Client: The target is the Streptomyces sulfate transporter/antisigma-factor antagonist STAS: MLTVHRTRHHNGGAELTAYREAYTGGEWQLYVAGEFDEATTGPLADVLDDACRQRAWRIVIDCSAVTFADVAFLRALLTPHAHDIQVVLASPSTAVRRLLQATGTVNRFPVTRRAWSTPTR

The starting minibinder is: KYRIRLNFEDDPPDKVKVYLVDENGKIKKKFDFTEELKKIVEENKDKSPEEILDLIEKAAKEALKQ

Computed backbone of the complex, before any changes:
């Protein structure tokens, strides 16, 4: 049975909920919503740094409710790559897709429709 | 104090603007950045994404100095 830890942050117009496995090296699931710019992306960057420190091997981020994203958001998403941690985007919104296309980074982030679900056994 | 936002426009489509924004979210300055962004991305396809983002931010800051 997987034990999942949950954290939640609000910062300006940005919301973030993070789920992680209780065990080292697990998969992390993030849900992000709202507007992410230099002023609002800090908590997301902190959670991603924490995932790297806890040796996540994969981070799945549901971006379906992101209404605005600029280079600050994208820079935060790239931090795990420096630690060889895969970042997968689930259901990226139009704002996120445009950011990736315009910056030439679409191929750096696998995309999926699935969100992490917490199994009950 | 002021911050920079890159706004990826839907209306008109395919436009990118650099905004200088104050603490209250008011746009003080804006500049069409579409062609410069395309040039940076095309000319630096062999660079890491981090290097590309550094170039984009540098160019956006330079555009706002005018």
């Amino acid at each position: 049975m997987l034990t999942v830890h949950r954290t939640r942050h609000h910062n300006g117009g940005a919301e973030l909920t993070a789920y992680r496995e209780a065990y080292t090296g697990g998969e992390w699931q993030l849900y992000v919503a709202g507007e992410f710019d230099e002023a609002t992306t800090g908590p997301l960057a902190d959670v991603l740094d924490d995932a790297c420190r806890q040796r996540a091997w994969r981070i799945v981020i549901d971006c379906s409710a992101v209404t605005f994203a600029d280079v600050a958001f994208l820079r935060a998403l790239l931090t795990p790559h420096a630690h060889d941690i895969q970042v997968v985007l689930a259901s990226p919104s139009t704002a996120v897709r445009r950011l990736l296309q315009a910056t030439g980074t679409v191929n750096r982030f696998p995309v999926t429709r699935r969100a992490w679900s917490t199994p009950t056994r | 104090k002021y911050r920079i936002r890159l706004n990826f426009e839907d209306d008109p489509p395919d436009k990118v603007k650099v905004y200088l924004v104050d603490e209250n979210g008011k746009i003080k300055k804006k500049f069409d950045f579409t062609e410069e962004l395309k040039k940076i991305v095309e000319e630096n396809k062999d660079k890491s994404p981090e290097e590309i983002l550094d170039l984009i931010e540098k160019a956006a800051k330079e555009a706002l100095k005018q």

Consultant: All structures and outcomes here are computed predictions about the binding interface, not measurements.

Client: The first round is F8L/V41R. Binder Phe8, on strand 1, rests against target Leu99 and Ala102, and binder Val41, on helix 1, against target Thr103. Does predicted affinity improve?

Consultant: No, it drops sharply, so the starting design remains our template. Leu8 trades its packing for a backbone hydrogen bond to target Arg98, while Arg41 reaches target Thr103 and Gly104. Losing the ring's hydrophobic contacts may hurt, though neither swap is tested alone.

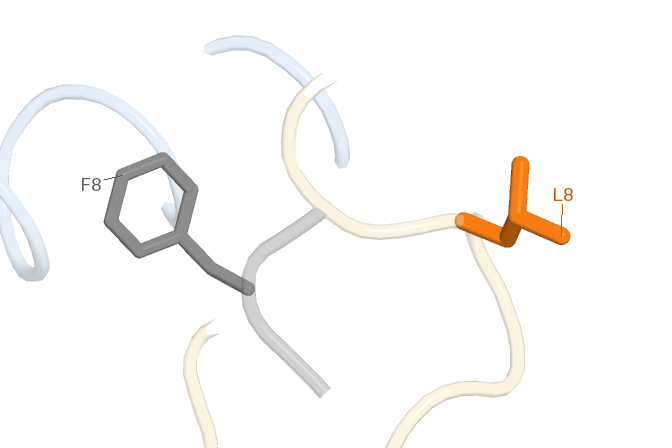
F8L, with the old binder overlaid on the new pose: old side chains are gray, new ones orange and target residues blue, though none is near enough to appear here. Dashes in these pictures mark polar contacts in a single prediction; the text goes by what most predictions agree on, which may be fewer bonds.

Client: Binder Asp10, in a loop, forms a salt bridge with target Arg98, and binder Val41 touches target Thr103. How does modelled binding shift, if at all, with D10G/V41M?

Consultant: It shifts upward, and this becomes the template. Gly10 makes a backbone hydrogen bond to Arg98, and Met41 keeps the Thr103 contact. Binder Leu6, Asp11 and Pro13 gain contacts with target Asp70, Arg97 and Gln101, respectively. Glycine's flexibility may help the loop settle, but methionine could also contribute.

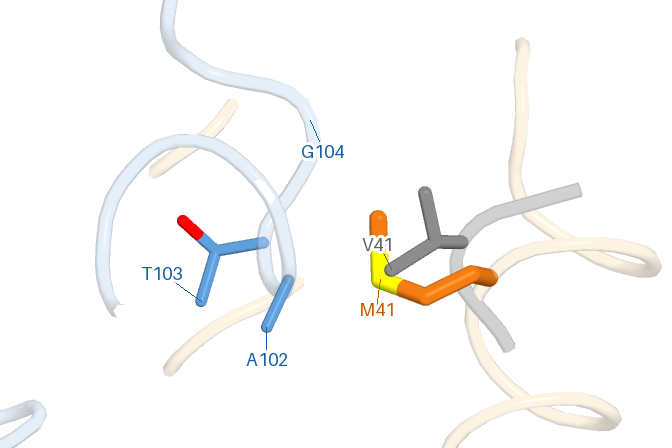
V41M beside target Ala102, Thr103 and Gly104.

Client: On the binder's helix 2, Glu50 touches target Leu78, and Leu53 lies against target Val71, Leu74 and Arg75. Is E50D/L53K predicted to be stronger or weaker?

Consultant: Much weaker. The binder cannot be placed reliably, so its new contacts are unknown. A likely cause is the cost of burying lysine's charge against a largely hydrophobic patch.

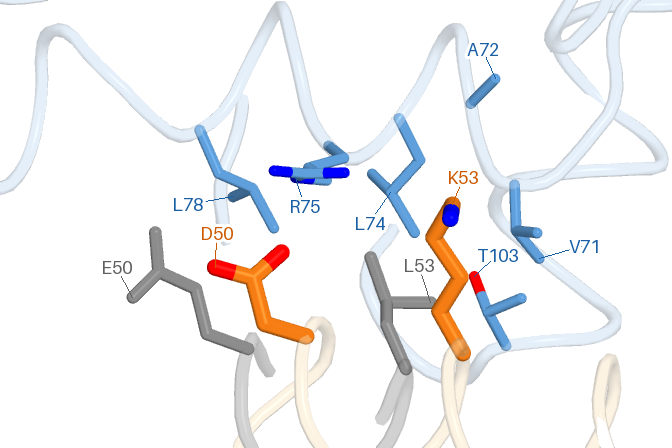
E50D/L53K with target Val71, Leu74, Arg75 and Leu78.

Client: Along that helix, binder Ile56 grazes target Val71 and Thr103, while binder Glu57 touches Val71 and pairs with target Arg75. Does I56V/E57D improve predicted affinity?

Consultant: No, it drops. Val56 makes no lasting contact, and Asp57 only brushes Arg75. Both swaps preserve the chemistry but shorten the side chain, so reach may be the problem.

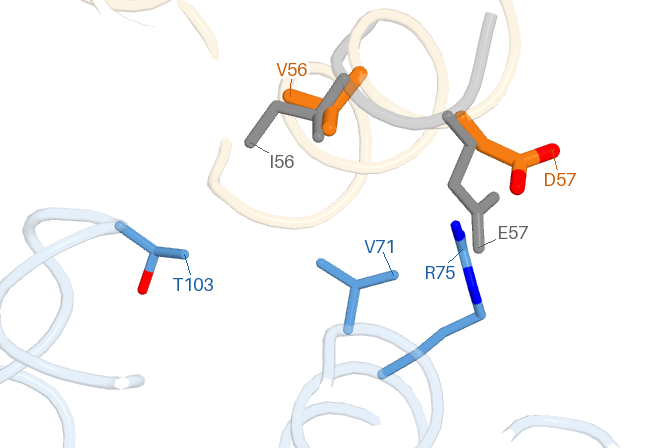
I56V/E57D with target Val71, Arg75 and Thr103.

Client: On strand 1, binder Arg5 forms salt bridges with target Glu35 and Asp37, and both it and binder Asn7 touch target Phe68. How does R5E/N7Y shift modelled binding?

Consultant: Steeply downward. Both new residues still touch Phe68, but the bridges vanish, as does binder Leu6's backbone bond to target Asp70. Glu5 puts a negative charge beside Asp37, probably turning attraction into repulsion.

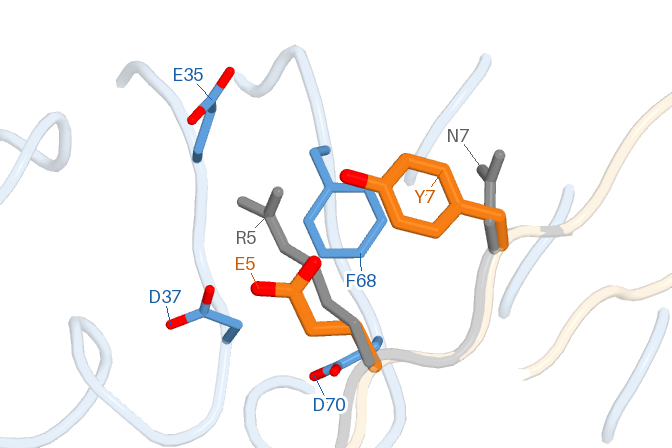
R5E/N7Y with target Glu35, Asp37, Phe68 and Asp70.

Client: On the same strand, binder Arg3 pairs with target Asp37 and touches Ala39, while binder Asn7 meets target Phe68. Should I expect stronger or weaker binding from R3Y/N7V?

Consultant: Neither; it is predicted to be about equal, so the template stays. Tyr3 hydrogen-bonds to Asp37 and lies along target Asp37, Glu38 and Ala39, while Val7 retains Phe68. Broader packing may offset the lost salt bridge.

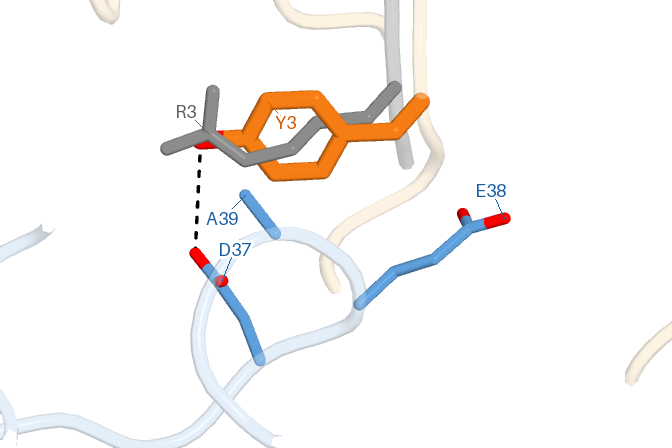
R3Y beside target Asp37, Glu38 and Ala39.

Client: Binder Phe8 contacts target Leu99 and Ala102, and binder Pro49, on helix 2, contacts target Leu78, Thr105 and Arg108. Does F8W/P49D improve computed affinity?

Consultant: No, it falls, even though Trp8 adds target Thr103 and Asp49 forms a salt bridge with Arg108. Binder Leu6 loses its backbone bond to target Asp70, and binder Glu50 leaves Leu78. The bulkier ring or the loss of proline may disturb the surrounding fit.

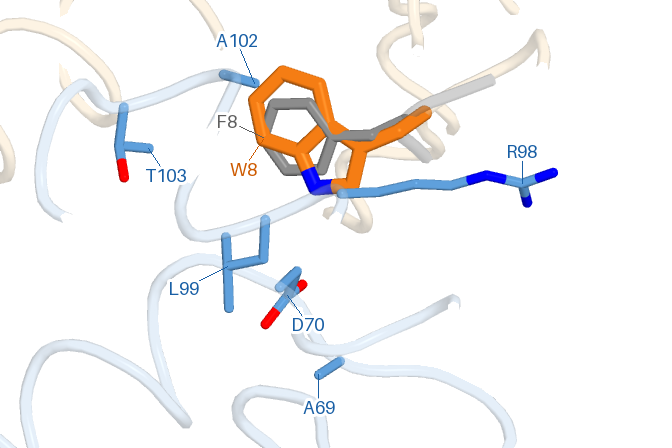
F8W with target Asp70, Leu99, Ala102 and Thr103.

Client: F8Y/E57Q changes that same ring beside target Leu99 and Ala102, plus the glutamate paired with target Arg75. Which way does predicted binding move?

Consultant: Far downward. Tyr8 keeps both neighbours, while Gln57 leaves target Val71 and Arg75 to hydrogen-bond with Glu38. A hydroxyl in hydrophobic surroundings may be costly, and the lost salt bridge could add to that.

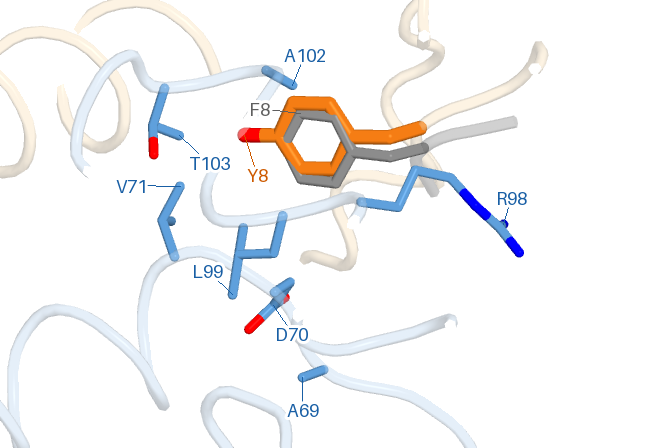
F8Y with target Asp70, Arg98, Leu99 and Ala102.

Client: Binder Glu9, on strand 1, just brushes target Arg98, and binder Glu57 meets target Val71 and Arg75. Is modelled binding stronger or weaker with E9W/E57K?

Consultant: About equal, and neither swap is kept. Trp9 still only skims Arg98, while Lys57 forms a salt bridge with target Glu38. Having partners of either charge within reach may let position 57 tolerate the reversal.

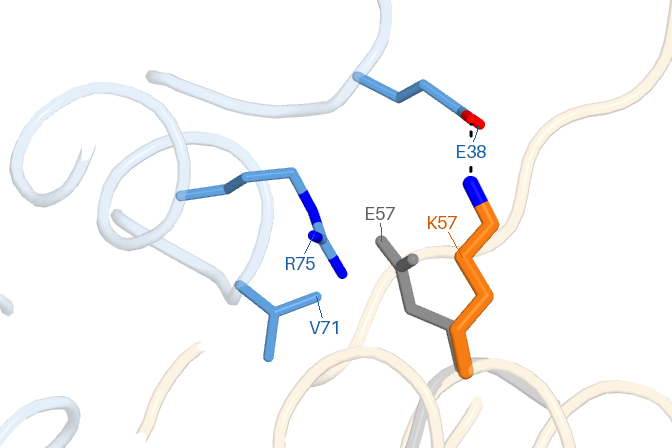
E57K with target Glu38, Val71 and Arg75.

Client: Binder Arg3 meets target Asp37 and Ala39, and Pro13, in the binder's loop, touches target Arg98, Gln101 and Ala102. Does R3Y/P13V improve predicted affinity?

Consultant: Yes, it improves, giving a new template. Tyr3 again hydrogen-bonds to Asp37 and spreads along that target loop. Val13 keeps proline's contacts and adds a backbone hydrogen bond to Gln101, plausibly because valine has the backbone NH that proline lacks. The neutral R3Y/N7V round hints that P13V matters, without isolating it.

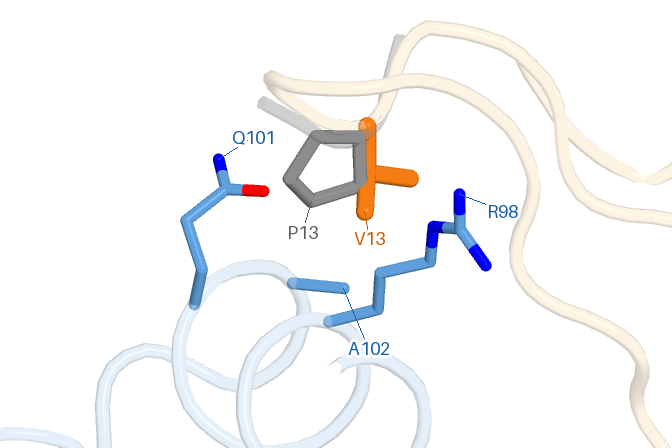
P13V beside target Arg98, Gln101 and Ala102.

Client: Binder Tyr3 now hydrogen-bonds to target Asp37, and binder Leu53 sits against target Val71, Leu74 and Arg75. Does computed binding shift with Y3F/L53V?

Consultant: Not appreciably, so the template stands. Phe3 keeps the packing without the hydrogen bond, suggesting that the hydroxyl is dispensable. Val53 loses Val71, but binder Ile56 picks it up, perhaps compensating.

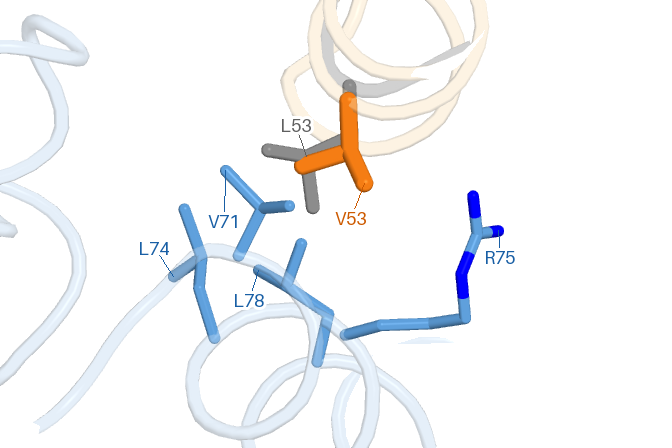
L53V with target Val71, Leu74, Arg75 and Leu78.

Client: Binder Pro49 touches target Leu78, Thr105 and Arg108, and binder Glu57 pairs with target Arg75. Is the prediction for P49Q/E57Q stronger or weaker binding?

Consultant: Weaker. Gln49 and binder Glu50 both lose Leu78, and Gln57 holds Arg75 through a hydrogen bond in place of the salt bridge. Reduced packing and reduced charge attraction could each contribute.

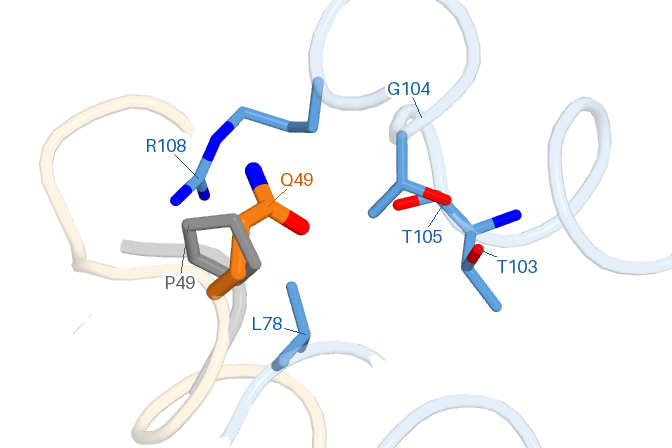
P49Q with target Leu78, Thr105 and Arg108.

Client: Binder Leu6, on strand 1, makes a backbone bond to target Asp70 and touches Val71. Binder Lys30, on strand 3, has no regular target partner. Does L6Y/K30V improve modelled affinity?

Consultant: Yes, it rises, and both swaps enter the template. Tyr6 keeps the backbone bond and lies against both Asp70 and Val71, so its ring may reinforce the strand's attachment. Val30 also lacks a partner, and contacts cannot explain any part it plays.

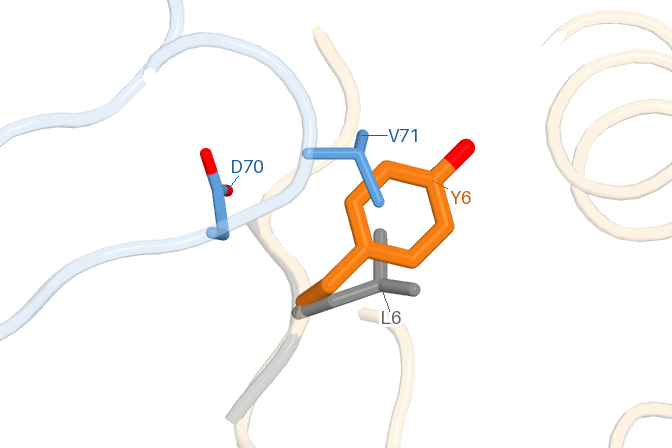
L6Y beside target Asp70 and Val71.

Client: Binder Phe8 now touches target Asp70, Leu99 and Ala102, while binder Leu53 meets target Val71, Leu74 and Arg75. How does F8Y/L53M shift predicted binding?

Consultant: Downward. Tyr8 keeps the same neighbours. Met53 trades Val71 for target Leu78, which binder Glu50 loses, and adds a backbone bond to Arg75. Both Tyr8 variants fare poorly, which casts suspicion on the hydroxyl, although each carries another swap.

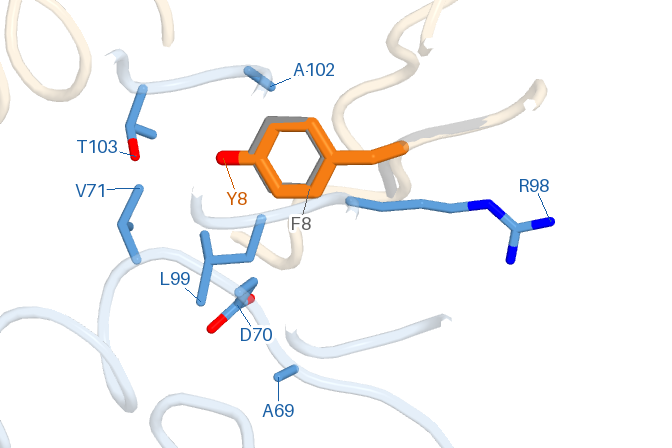
F8Y with target Asp70, Val71, Leu99 and Ala102.

Client: Binder Met41 rests on target Thr103, and binder Glu50 on target Leu78. Is M41S/E50T expected to be stronger or weaker?

Consultant: Weaker in the prediction. Ser41 still touches Thr103, but Thr50 hardly reaches target Arg75 and Leu78. Farther away, binder Tyr3 loses target Asp37, so the shorter side chains may change how the whole binder sits.

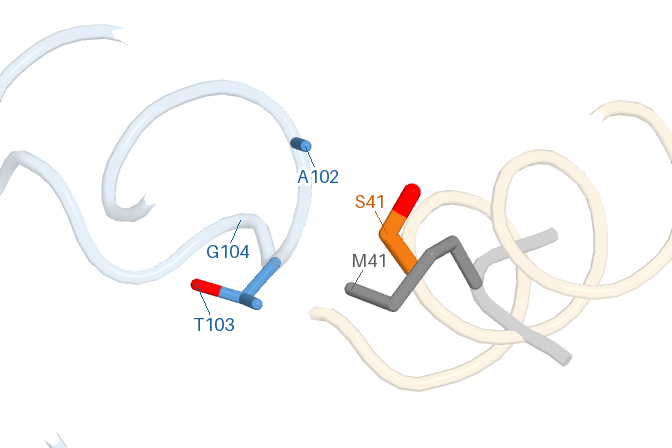
M41S beside target Ala102, Thr103 and Gly104.

Client: On the binder's helix 1, Leu37 grazes target Ala102, and Met41 touches target Thr103. Does L37F/M41Y improve computed affinity?

Consultant: No, it drops. Phe37 settles against Ala102, and Tyr41 both touches Thr103 and hydrogen-bonds to its backbone. These look like gains, so the contacts do not explain the result.

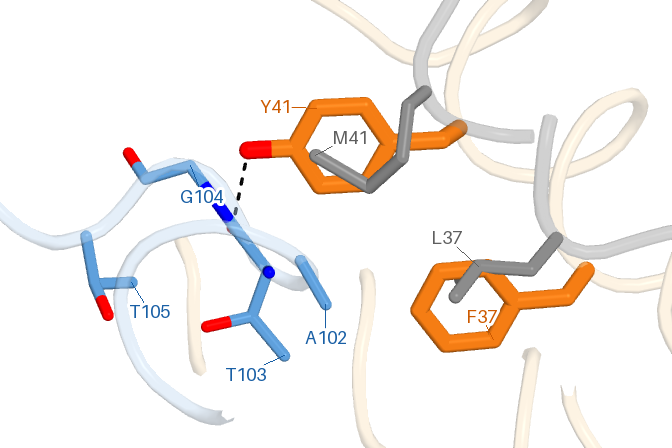
L37F/M41Y with target Ala102, Thr103, Gly104 and Thr105.

Client: Binder Tyr3 covers target Asp37 through Ala39, and binder Gly10 makes a backbone bond to target Arg98. How does modelled binding move with Y3V/G10E?

Consultant: Sharply downward. Val3 touches only target Glu38, Glu10 has no stable contact, and binder Val13 loses target Gln101 and Ala102. Valine probably covers too little surface at position 3, and glutamate may reshape the binder's loop.

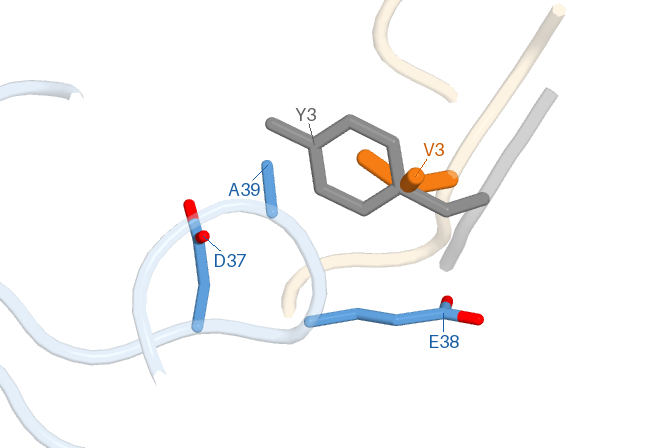
Y3V beside target Asp37, Glu38 and Ala39.

Client: Y3L/R5P replaces that same tyrosine along target Asp37 through Ala39, plus the arginine bridging target Glu35 and Asp37. Is predicted binding stronger or weaker?

Consultant: Far weaker, with no trustworthy bound arrangement to read contacts from. Proline removes the positive charge and generally suits strands poorly, so it may disrupt strand 1.

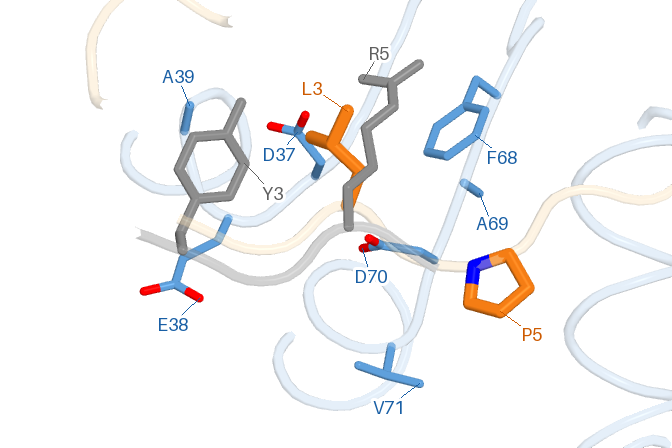
Y3L/R5P overlaid on the template's pose, with target Asp37, Glu38, Ala39 and Phe68.

Client: Binder Phe8 lies against target Asp70, Leu99 and Ala102, and binder Leu37 skims Ala102. Does F8K/L37Y improve predicted affinity?

Consultant: No, it drops steeply, and the binder's placement is again uncertain. Lysine probably cannot replace a nonpolar ring beside Leu99 and Ala102, though Tyr37 may share the blame.

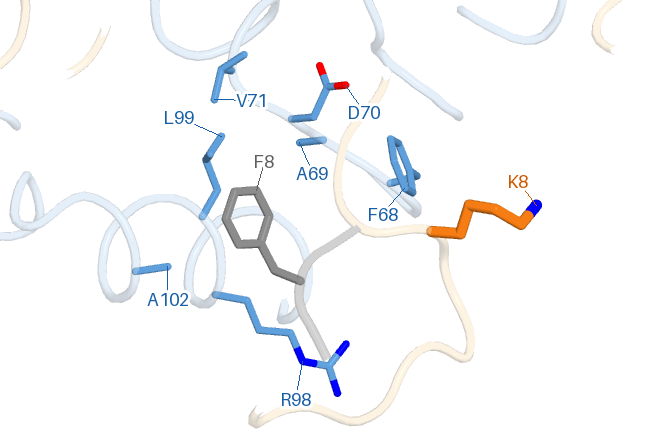
F8K overlaid on the template's pose, with target Asp70, Leu99 and Ala102.

Client: Which design comes out best overall?

Consultant: The template carrying D10G/V41M, R3Y/P13V and L6Y/K30V. It is predicted to bind far better than the start, with a confidently modelled interface.

Its sequence is: KYYIRYNFEGDPVDKVKVYLVDENGKIKKVFDFTEELKKIMEENKDKSPEEILDLIEKAAKEALKQ

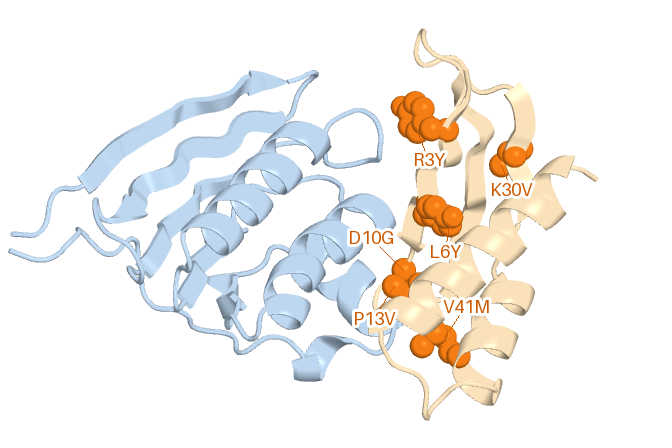
The final complex, with the target pale blue, the binder pale orange and side chains that differ from the start as orange spheres.

Client: What does this target want from a binder?

Consultant: Since swaps come in pairs, individual preferences are inferences. On the binder's strand 1, the predictions favor an aromatic ring at position 3, though arginine also serves, and positive Arg5 facing target Glu35 and Asp37. They also favor Tyr6 against target Asp70 and Val71, and Phe8 against target Leu99 and Ala102. In the binder's loop, Gly10 and Val13 supply backbone bonds to target Arg98 and Gln101.

On the binder's helices, the predictions favor Met41 against target Thr103, Pro49 and Glu50 against target Leu78, and leucine or valine at 53 against target Leu74. Position 57 suits a long, charged side chain that reaches target Arg75 or Glu38.

They argue against replacing binder Phe8, putting lysine at 53, placing glutamate or proline at 5, or shortening residues 50 and 57. Extra contacts alone do not ensure better predicted binding, particularly when existing packing or backbone bonds are lost.